The target is a CARD domain-containing protein from Percomorphaceae, possibly a single domain of it: MLSFVRTQFISRVSEPVLRKLLDKLLERGVITDDEMDLAGTASRADKARAVIDTVRRKGSEASSALISALCEEDRCLSTELNLTPQRT

The starting binder is an antibody Fv, with a heavy and a light chain: VH: EVQLVESGGGLVQPGGSLRLSCAASGYTITSYNMNWVRQAPGKGLEWVGMILRYRGTTRYNQKFKDRFTISVDKSKNTLYLQMNSLRAEDTAVYYCARLRNEFMNIGLDYWGQGTLVTVSS VL: DIQMTQSPSSLSASVGDRVTITCRASKTINKFLAWYQQKPGKAPKLLIYSASTLQSGVPSRFSGSGSGTDFTLTISSLQPEDFATYYCQQNFDSPYTFGQGTKVEIK

Modelled complex:
């Protein structure tokens, strides 16, 4: 699932997109206040690691929420990573 | 026992201002995302806005941008809705409501009984 | 904004009937959907959150289903106290919009 795209997500995702992803994850109850604070002080790459690894630890529904958020905020990247919400 | 009690509604003229209060008991108000929802007479529910437990960040229905302000006073355990530049279409019952604070389980689980705001000359 | 469209706008039913109300989102909202019941002069009451999870204290005759864009609230055997207006609400993106409501009336 997200494990196959981890390296590409971390290297490719932009800082502005990560900030938007964090906001959506917080409001959707996927991440806690503490997780938001910890990620907020990190570099772009560490922020990306925090987002994808935290979501992966929390299961498939949390992973689906991140995929949906990425499709909303960076369609190009989500498409290049084959992370579209549409199923075949 | 969680309770939410709205107050501050009443009759106001167009262009006027009003501050609504929502007194919370049975929990700490800043531990939950708190919402305002309104209902015009004979109409459906309309989300007004929210203040997040996280840093007091606010979100608004753009319809109310710059006219309505949500705030909390932790020492009084009270949520506020400041409404400015009121119009006839703002006539409604205003509810405060608490958002569930659980992993991905989102819904407004406690509501006040509402306070009526009437905007007319 | 995500539009939430309920169907039907109203219905008439008898005690004991199976009632089905639908809610359609204008874009995928995964399972971020709640259902509320409102009786005249009263505040709304949460019935279901996360599309299908029953709120504590809500009778088991209420059930929810759906994911993505199409959602259903079902009352398996309508009781006299179930005559009310029902609203869906998406909790996916701000503004967290409600459907227009479905009024369930006695036949």
């Amino acid at each position: 699932m997200l494990s196959f795209v981890r390296t590409q997500f971390i290297s490719r995702v932009s800082e502005p997109v990560l900030r938007k992803l964090l906001d959506k994850l917080l409001e959707r109850g996927v991440i806690t206040d503490d997780e938001m604070d910890l990620a907020g002080t990190a570099s772009r790459a560490d922020k990306a690691r925090a987002v994808i690894d935290t979501v992966r630890r929390k299961g498939s529904e949390a992973s689906s929420a991140l995929i949906s958020a990425l499709c909303e905020e960076d369609r190009c990247l989500s498409t290049e990573l084959n992370l579209t919400p549409q199923r075949t | 026992e969680v309770q939410l009690v709205e107050s501050g509604g009443g009759l106001v003229q167009p262009g006027g201002s009003l501050r609504l209060s929502c007194a919370a008991s049975g929990y700490t108000i800043t531990s939950y995302n708190m919402n305002w929802v309104r209902q015009a007479p004979g109409k459906g529910l309309e989300w007004v806005g929210m203040i997040l437990r996280y840093r007091g960040t606010t979100r608004y229905n753009q319809k109310f941008k710059d006219r309505f302000t949500i705030s909390v006073d932790k020492s009084k355990n009270t949520l506020y809705l400041q409404m400015n530049s009121l119009r006839a279409e703002d006539t409604a019952v205003y509810y405060c409501a608490r958002l569930r604070n659980e992993f991905m389980n989102i819904g407004l689980d406690y509501w006040g009984q509402g306070t009526l705001v009437t905007v007319s000359s | 904004d995500i539009q939430m469209t309920q169907s039907p706008s109203s219905l008439s039913a008898s005690v004991g009937d199976r009632v089905t109300i639908t809610c359609r989102a204008s874009k995928t909202i995964n399972k971020f959907l709640a259902w509320y019941q409102q009786k005249p002069g009263k505040a709304p009451k949460l019935l279901i959150y996360s599309a299908s999870t029953l709120q504590s204290g809500v009778p088991s005759r209420f059930s929810g289903s759906g994911s993505g864009t199409d959602f259903t609230l079902t009352i398996s055997s309508l009781q006299p106290e179930d005559f009310a207006t029902y609203y869906c609400q998406q909790n996916f993106d701000s503004p967290y919009t409600f459907g227009q409501g479905t009024k369930v009336e006695i036949k």

The site is mostly helical. It includes an acidic patch at Asp33 and Asp37 beside Leu26 and Met36, a charged pair at Glu27 and Arg28 leading into a loop at Gly29 and Val30, and a stretch from Lys58 to Glu72. Antibody residues are marked heavy or light and numbered sequentially along each chain; residues without a chain label belong to the target.

All structures and binding changes here are computed, reflecting a model's assessment of each interface rather than any measurement. Each mutant is built on and compared with the baseline, the best design so far.

The first mutant changes heavy methionine 104 to glutamine. In CDR-H3, the methionine rests against Val30, Glu61 and Ala62, and its backbone hydrogen-bonds to that of Gly29. Predicted binding is greatly reduced. The model cannot place the mutant reliably, so its contacts are unknown. Glutamine is similar in length, but its polar amide probably suits the nonpolar surface of Val30 and Ala62 poorly.

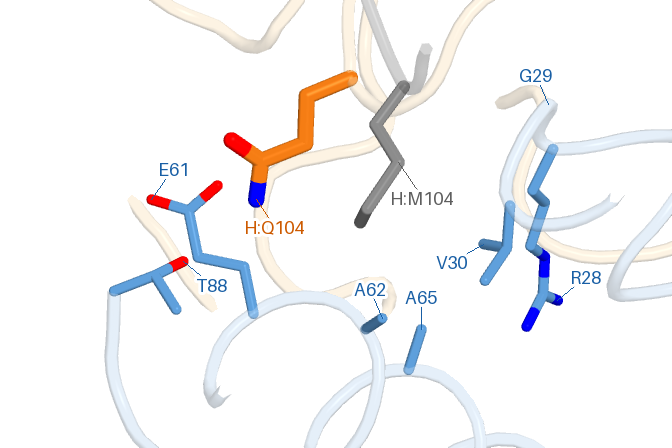
Heavy methionine 104 to glutamine near Val30, Glu61 and Ala62, with the old side chain gray, the new one orange and target residues blue. In every panel, a dashed line is a polar contact in that particular model; some don't hold up in repeat predictions, and the text doesn't count them.

Next, heavy methionine 104 to valine is paired with light aspartate 93 to arginine. The aspartate, in CDR-L3, forms salt bridges with Lys24 and Arg28, though it also lies near the like-charged Glu72. The pair is computed to be strongly unfavorable, and the binding geometry becomes uncertain. Valine may lack methionine's reach, and arginine would face two positive residues. Either could be responsible.

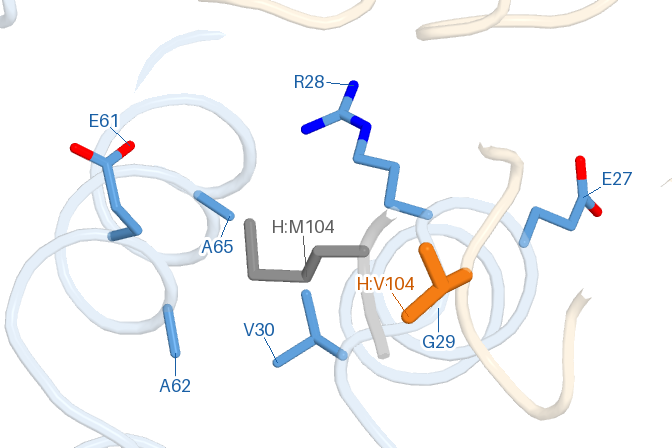
Heavy methionine 104 to valine, laid onto the baseline pose near Gly29, Val30 and Ala62.

Consider heavy tyrosine 54 to lysine with light asparagine 30 to phenylalanine. The tyrosine, in CDR-H2, lies against Leu26, Asp33, Met36 and Asp37 and hydrogen-bonds to Asp37; the asparagine, in CDR-L1, hydrogen-bonds to Ser68. This mutant is predicted to impair binding severely, and no dependable complex emerges. Lysine complements the nearby acids but lacks a ring's broad face, while phenylalanine may be too bulky beside Ser68.

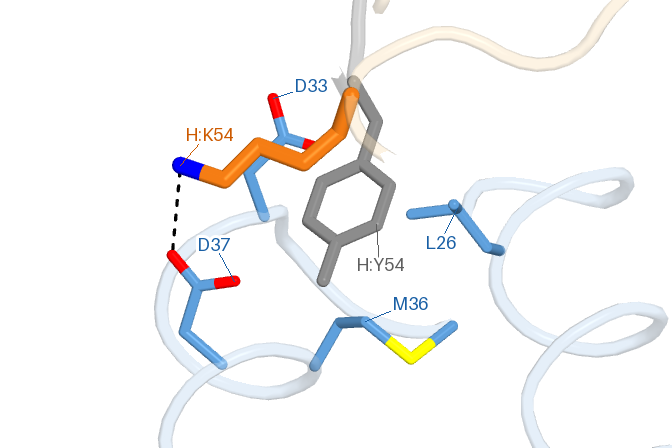
Heavy tyrosine 54 to lysine among Leu26, Asp33, Met36 and Asp37.

The next mutant combines heavy phenylalanine 103 to arginine with light tyrosine 96 to phenylalanine. The heavy-chain ring contacts Val30 and Lys58, and the light-chain tyrosine hydrogen-bonds to Glu27. Together the substitutions are predicted to be very harmful. With no trustworthy structure, we can only reason from chemistry: arginine brings a positive charge toward Lys58, and light position 96 loses its hydroxyl.

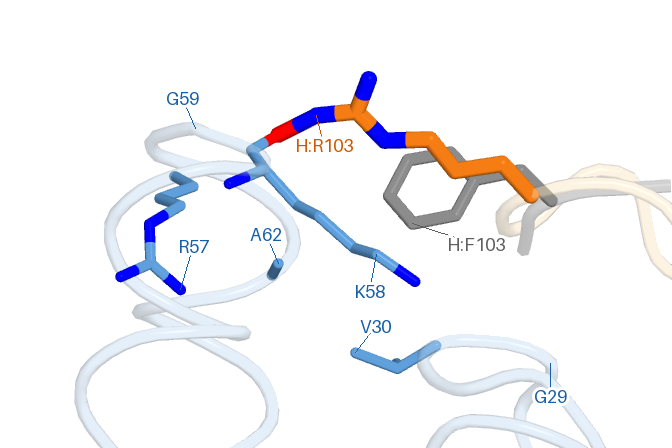
Heavy phenylalanine 103 to arginine near Val30, Arg57 and Lys58.

Now take heavy arginine 53 to valine and heavy tyrosine 54 to phenylalanine. The arginine lies along Asp33 and forms a salt bridge with it, while the tyrosine hydrogen-bonds to Asp37. Predicted binding is sharply reduced, with the antibody's placement left in doubt. Neither new side chain can donate a hydrogen bond, so the acidic patch plausibly loses polar partners at both positions.

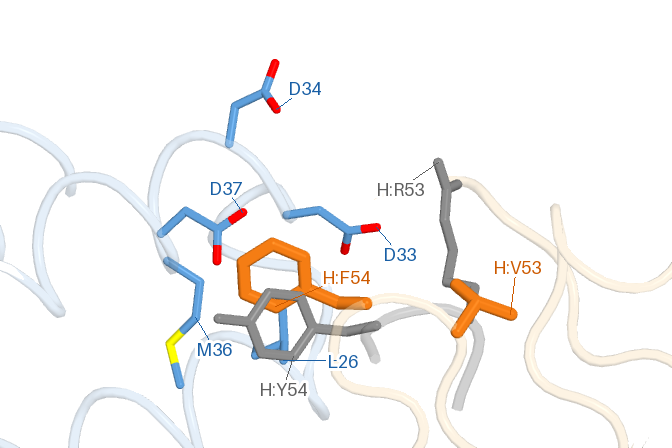
Heavy arginine 53 to valine and heavy tyrosine 54 to phenylalanine, laid onto the baseline pose near Asp33, Met36 and Asp37.

Light asparagine 30 to leucine is tested alone, replacing the side chain that hydrogen-bonds to Ser68. The substitution is computed to be favorable, and this mutant becomes the baseline. Leucine gives up the hydrogen bond and settles against Ser64 and Ala65. These small residues leave helix surface accessible, and covering it with a medium-sized nonpolar group is apparently worth more than the polar contact.

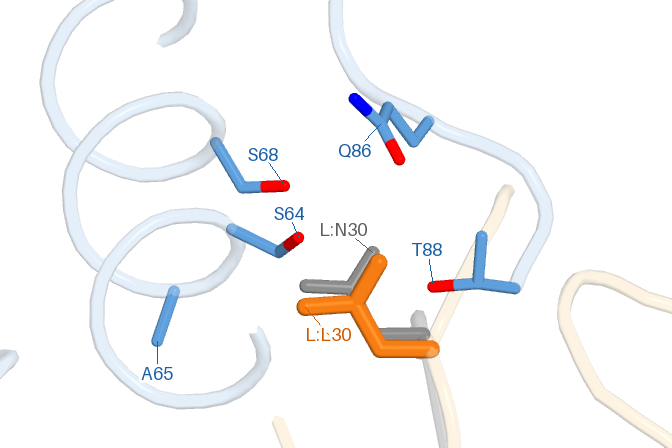
Light asparagine 30 to leucine beside Ser64, Ala65 and Ser68.

Heavy arginine 55 to leucine comes next, with light aspartate 93 to glutamate. The arginine forms a salt bridge with Asp37, and the aspartate pairs with Lys24 and Arg28. The combination is predicted to impair binding greatly, and the model finds no convincing arrangement. Leucine cannot replace the charge facing Asp37. Glutamate keeps its charge, but its extra length might disturb the pairing or bring it nearer Glu72.

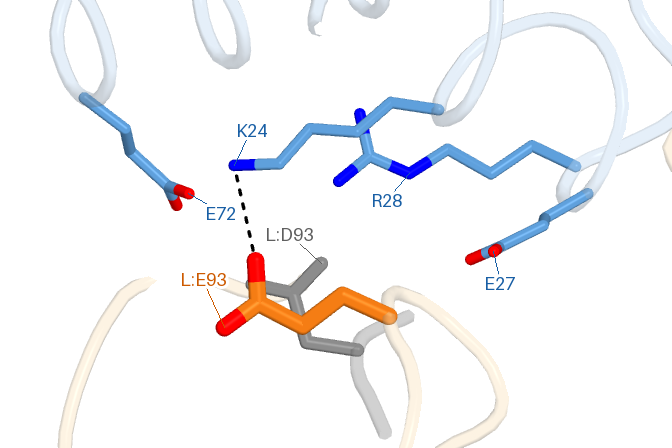
Light aspartate 93 to glutamate near Lys24, Arg28 and Glu72.

Another mutant joins heavy tyrosine 54 to arginine with light phenylalanine 92 to aspartate. The tyrosine spans Leu26 to Asp37 on the target surface; the phenylalanine contacts Arg28, Ser68 and Glu72, and its backbone hydrogen-bonds to Arg28. This is computed to be highly unfavorable, leaving the contacts unresolved. Both substitutions trade an aromatic surface for a charge, and the aspartate could also repel Glu72.

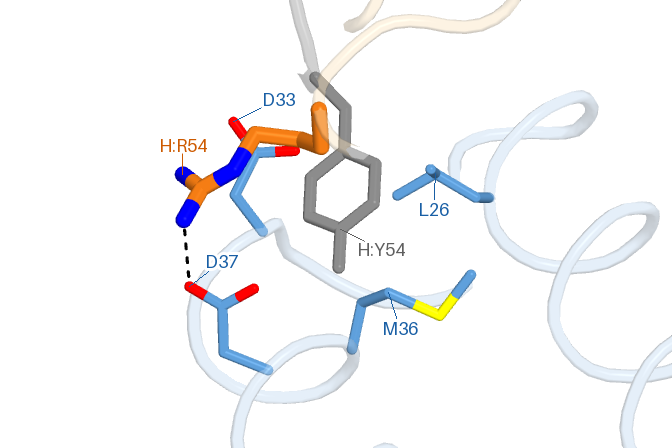
Heavy tyrosine 54 to arginine among Leu26, Asp33, Met36 and Asp37.

Heavy phenylalanine 103 to proline is then combined with light threonine 28 to glycine. The phenylalanine sits against Val30 and Lys58, whereas the threonine only grazes Pro85 and Gln86. Predicted binding is much reduced, and the modelled complex is unreliable. Proline removes the aromatic ring and constrains CDR-H3, making it the likelier cause, although glycine could also loosen CDR-L1.

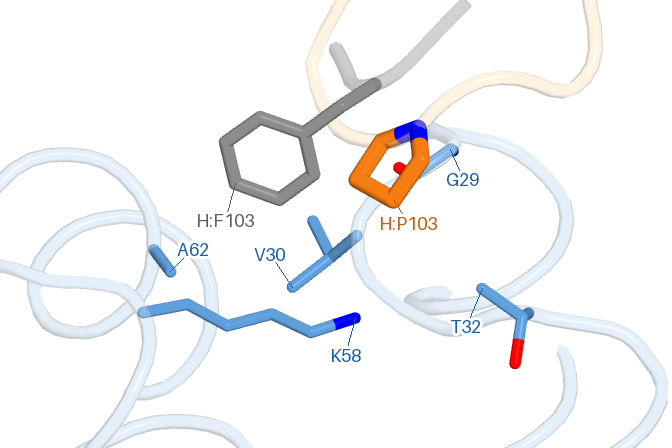
Heavy phenylalanine 103 to proline near Val30 and Lys58.

Two light-chain substitutions follow, phenylalanine 32 to tryptophan and aspartate 93 to proline. Both original residues engage Arg28, the ring by lying against it and the acid through a salt bridge. The mutant is predicted to be severely harmful to binding and has no well-defined placement. Proline removes the negative charge and may distort CDR-L3; any cost of the larger ring cannot be separated from this.

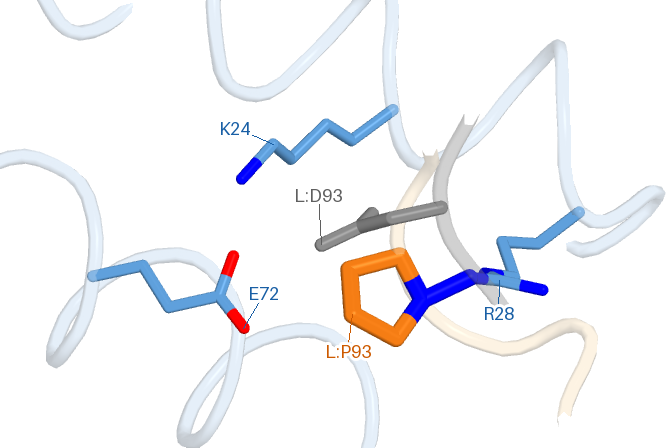
Light aspartate 93 to proline near Lys24, Arg28 and Glu72.

Heavy arginine 53 to leucine, on its own, replaces the salt-bridge partner of Asp33. It is computed to be strongly unfavorable. Leucine still touches Asp33 but offers no opposite charge. Since nothing else is substituted, this is good evidence that the position needs a partner for the carboxylate, and that simply filling the space is insufficient.

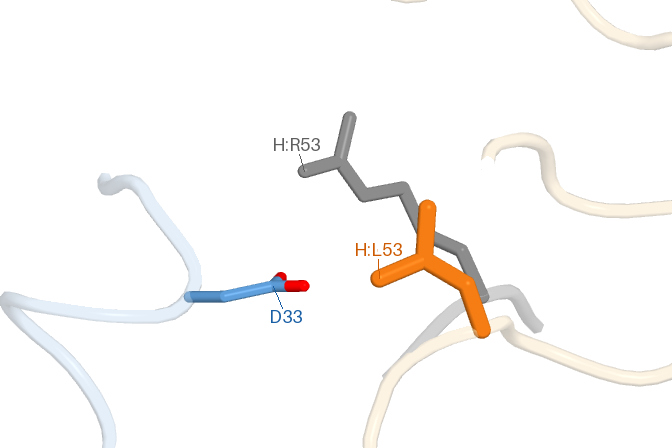
Heavy arginine 53 to leucine beside Asp33.

We turn to heavy asparagine 101 to isoleucine with light phenylalanine 32 to tyrosine. The asparagine has no persistent target contact, and the phenylalanine lies against Arg28. Predicted binding is improved, and both substitutions enter the baseline. Tyrosine retains the ring contact and adds a hydrogen bond to the Arg28 backbone, while isoleucine brushes Glu27 and Gly29. Around Glu27, heavy Leu52 gains contact, heavy Arg59 loses its close packing and light Tyr96 loses its hydrogen bond. The new backbone bond is an attractive explanation, but neither substitution is tested alone.

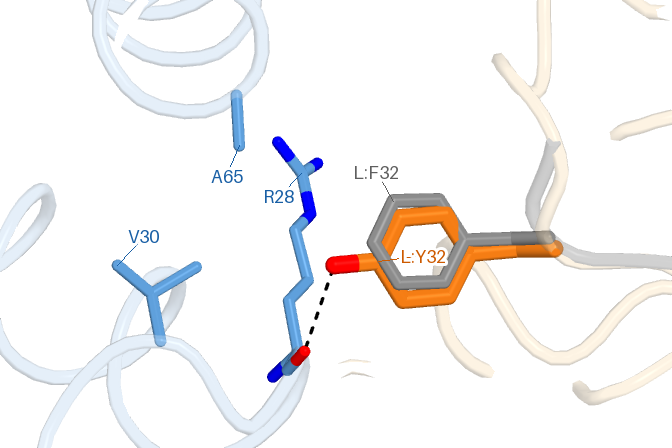
Light phenylalanine 32 to tyrosine near Arg28, Val30 and Ala65.

Heavy arginine 55 to tyrosine is paired with heavy isoleucine 106 to glutamine. The arginine bridges to Asp37, and the isoleucine rests on Arg28. These substitutions are predicted to impair binding substantially. Tyrosine now contacts Met36, and glutamine hydrogen-bonds to the backbone of Glu27. The new interactions seem a poor exchange for the salt bridge and the nonpolar contact with Arg28.

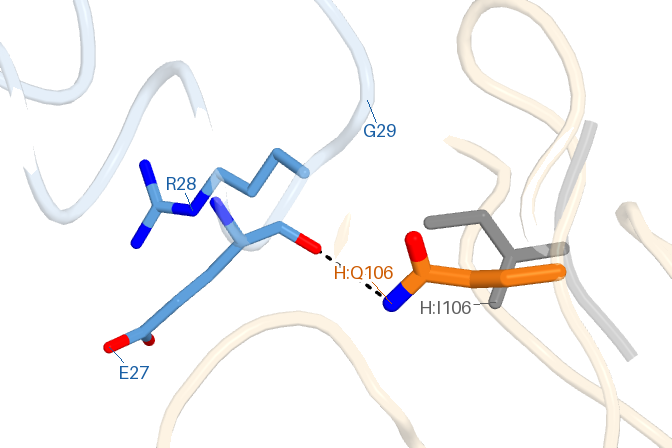
Heavy isoleucine 106 to glutamine near Glu27, Arg28 and Gly29.

In CDR-L3, light phenylalanine 92 to tyrosine accompanies light serine 94 to threonine. The phenylalanine lies against Arg28 and hydrogen-bonds to it through its backbone; the serine makes no lasting target contact. The pair is predicted to be helpful and is carried into the baseline. Tyrosine keeps those interactions, lies against Glu72 and adds hydrogen bonds to Arg28, Ser68 and Glu72. Threonine remains out of steady contact, so the tyrosine hydroxyl probably matters more, though an indirect effect on the loop is possible.

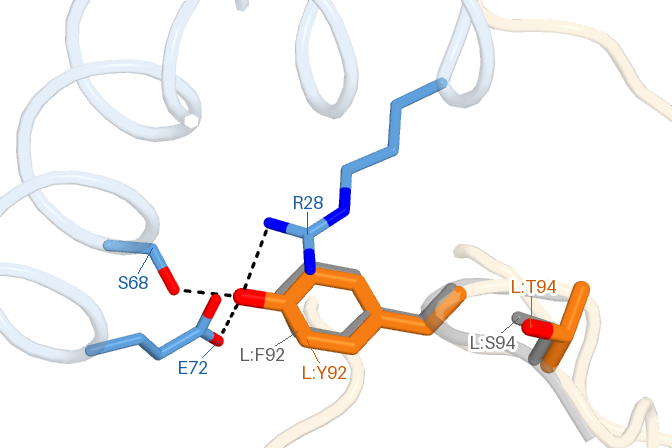
Light phenylalanine 92 to tyrosine and light serine 94 to threonine, shown with Arg28, Ser68 and Glu72.

Heavy arginine 53 to valine returns, this time with heavy phenylalanine 103 to leucine. The original residues bridge to Asp33 and contact Val30 and Lys58, respectively. Predicted binding is greatly reduced. Valine makes only glancing contact with Asp33, and leucine skims Gly29 and Val30 without reaching Lys58. The lost salt bridge may be enough to explain this, given the leucine result at heavy 53, but the missing ring could add to the cost.

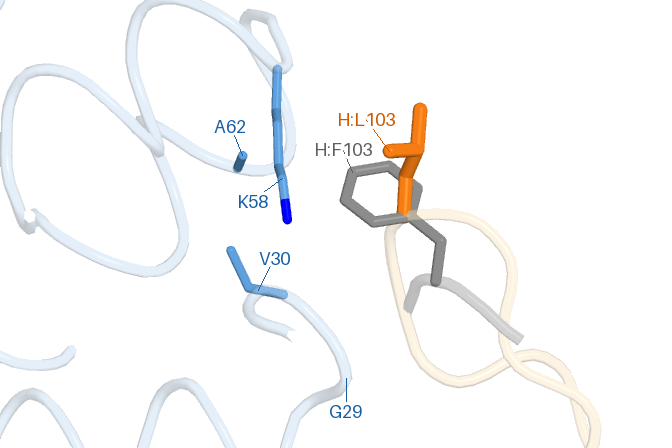
Heavy phenylalanine 103 to leucine near Gly29, Val30 and Lys58.

In CDR-L1, light leucine 30 to histidine is combined with light tyrosine 32 to tryptophan. The leucine contacts Ala65, and the tyrosine lies against Arg28 and hydrogen-bonds to its backbone. This mutant is computed to be unfavorable, though less so than the other rejected ones. Tryptophan preserves both Arg28 interactions. Histidine trades Ala65 for contact and a hydrogen bond with Ser68, while light Tyr92 loses its own bond to that serine. Histidine may therefore compete with Tyr92 while leaving Ala65 uncovered, although tryptophan's bulk could contribute.

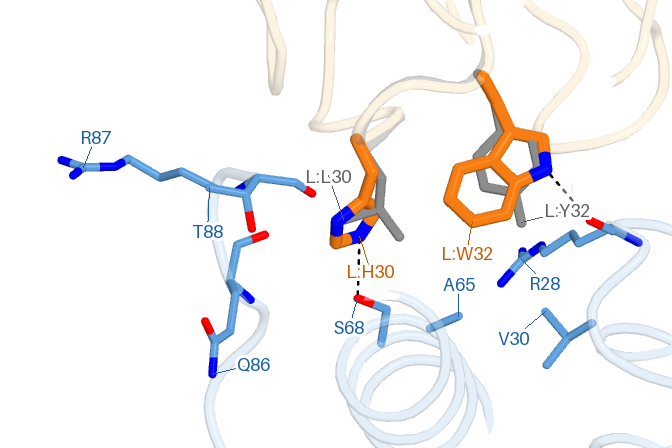
Light leucine 30 to histidine and light tyrosine 32 to tryptophan near Arg28, Ala65 and Ser68.

The best design overall carries heavy Ile101 and light Leu30, Tyr32, Tyr92 and Thr94. Its interface is confidently modelled, and its predicted binding is greatly improved over the start.

Its sequence is: VH: EVQLVESGGGLVQPGGSLRLSCAASGYTITSYNMNWVRQAPGKGLEWVGMILRYRGTTRYNQKFKDRFTISVDKSKNTLYLQMNSLRAEDTAVYYCARLRIEFMNIGLDYWGQGTLVTVSS VL: DIQMTQSPSSLSASVGDRVTITCRASKTILKYLAWYQQKPGKAPKLLIYSASTLQSGVPSRFSGSGSGTDFTLTISSLQPEDFATYYCQQNYDTPYTFGQGTKVEIK

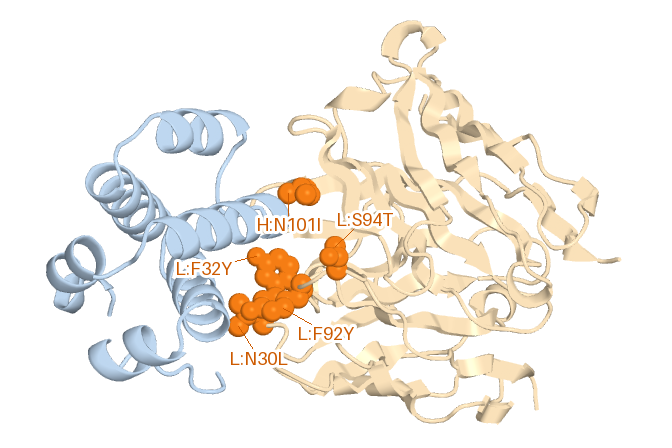
The final complex, with the target pale blue, the antibody pale orange and the side chains that differ from the start as orange spheres.

On the heavy chain, the predictions favor positive charges facing the target's acids: Arg53 for Asp33 and, on less direct evidence, Arg55 for Asp37. Between them, Tyr54 supplies both a ring and a hydrogen bond. Around Val30 they favor large nonpolar side chains, heavy Phe103 and Met104. Heavy Arg59 and light Lys27 and Lys31 also form modelled salt bridges, with Glu27, Glu72 and Glu61 respectively, but these positions are untested.

Arg28 is the hub of the other contacts, met by heavy Ile106, light Asp93 and light tyrosines 32 and 92. Here the predictions favor rings that keep their packing while adding hydrogen bonds, with a medium-sized nonpolar residue at light 30 to cover Ala65. They disfavor removing the charge at heavy 53 or making heavy 104 polar. Judging only from paired substitutions, they also argue against replacing interface rings with charges or putting proline in the contact loops.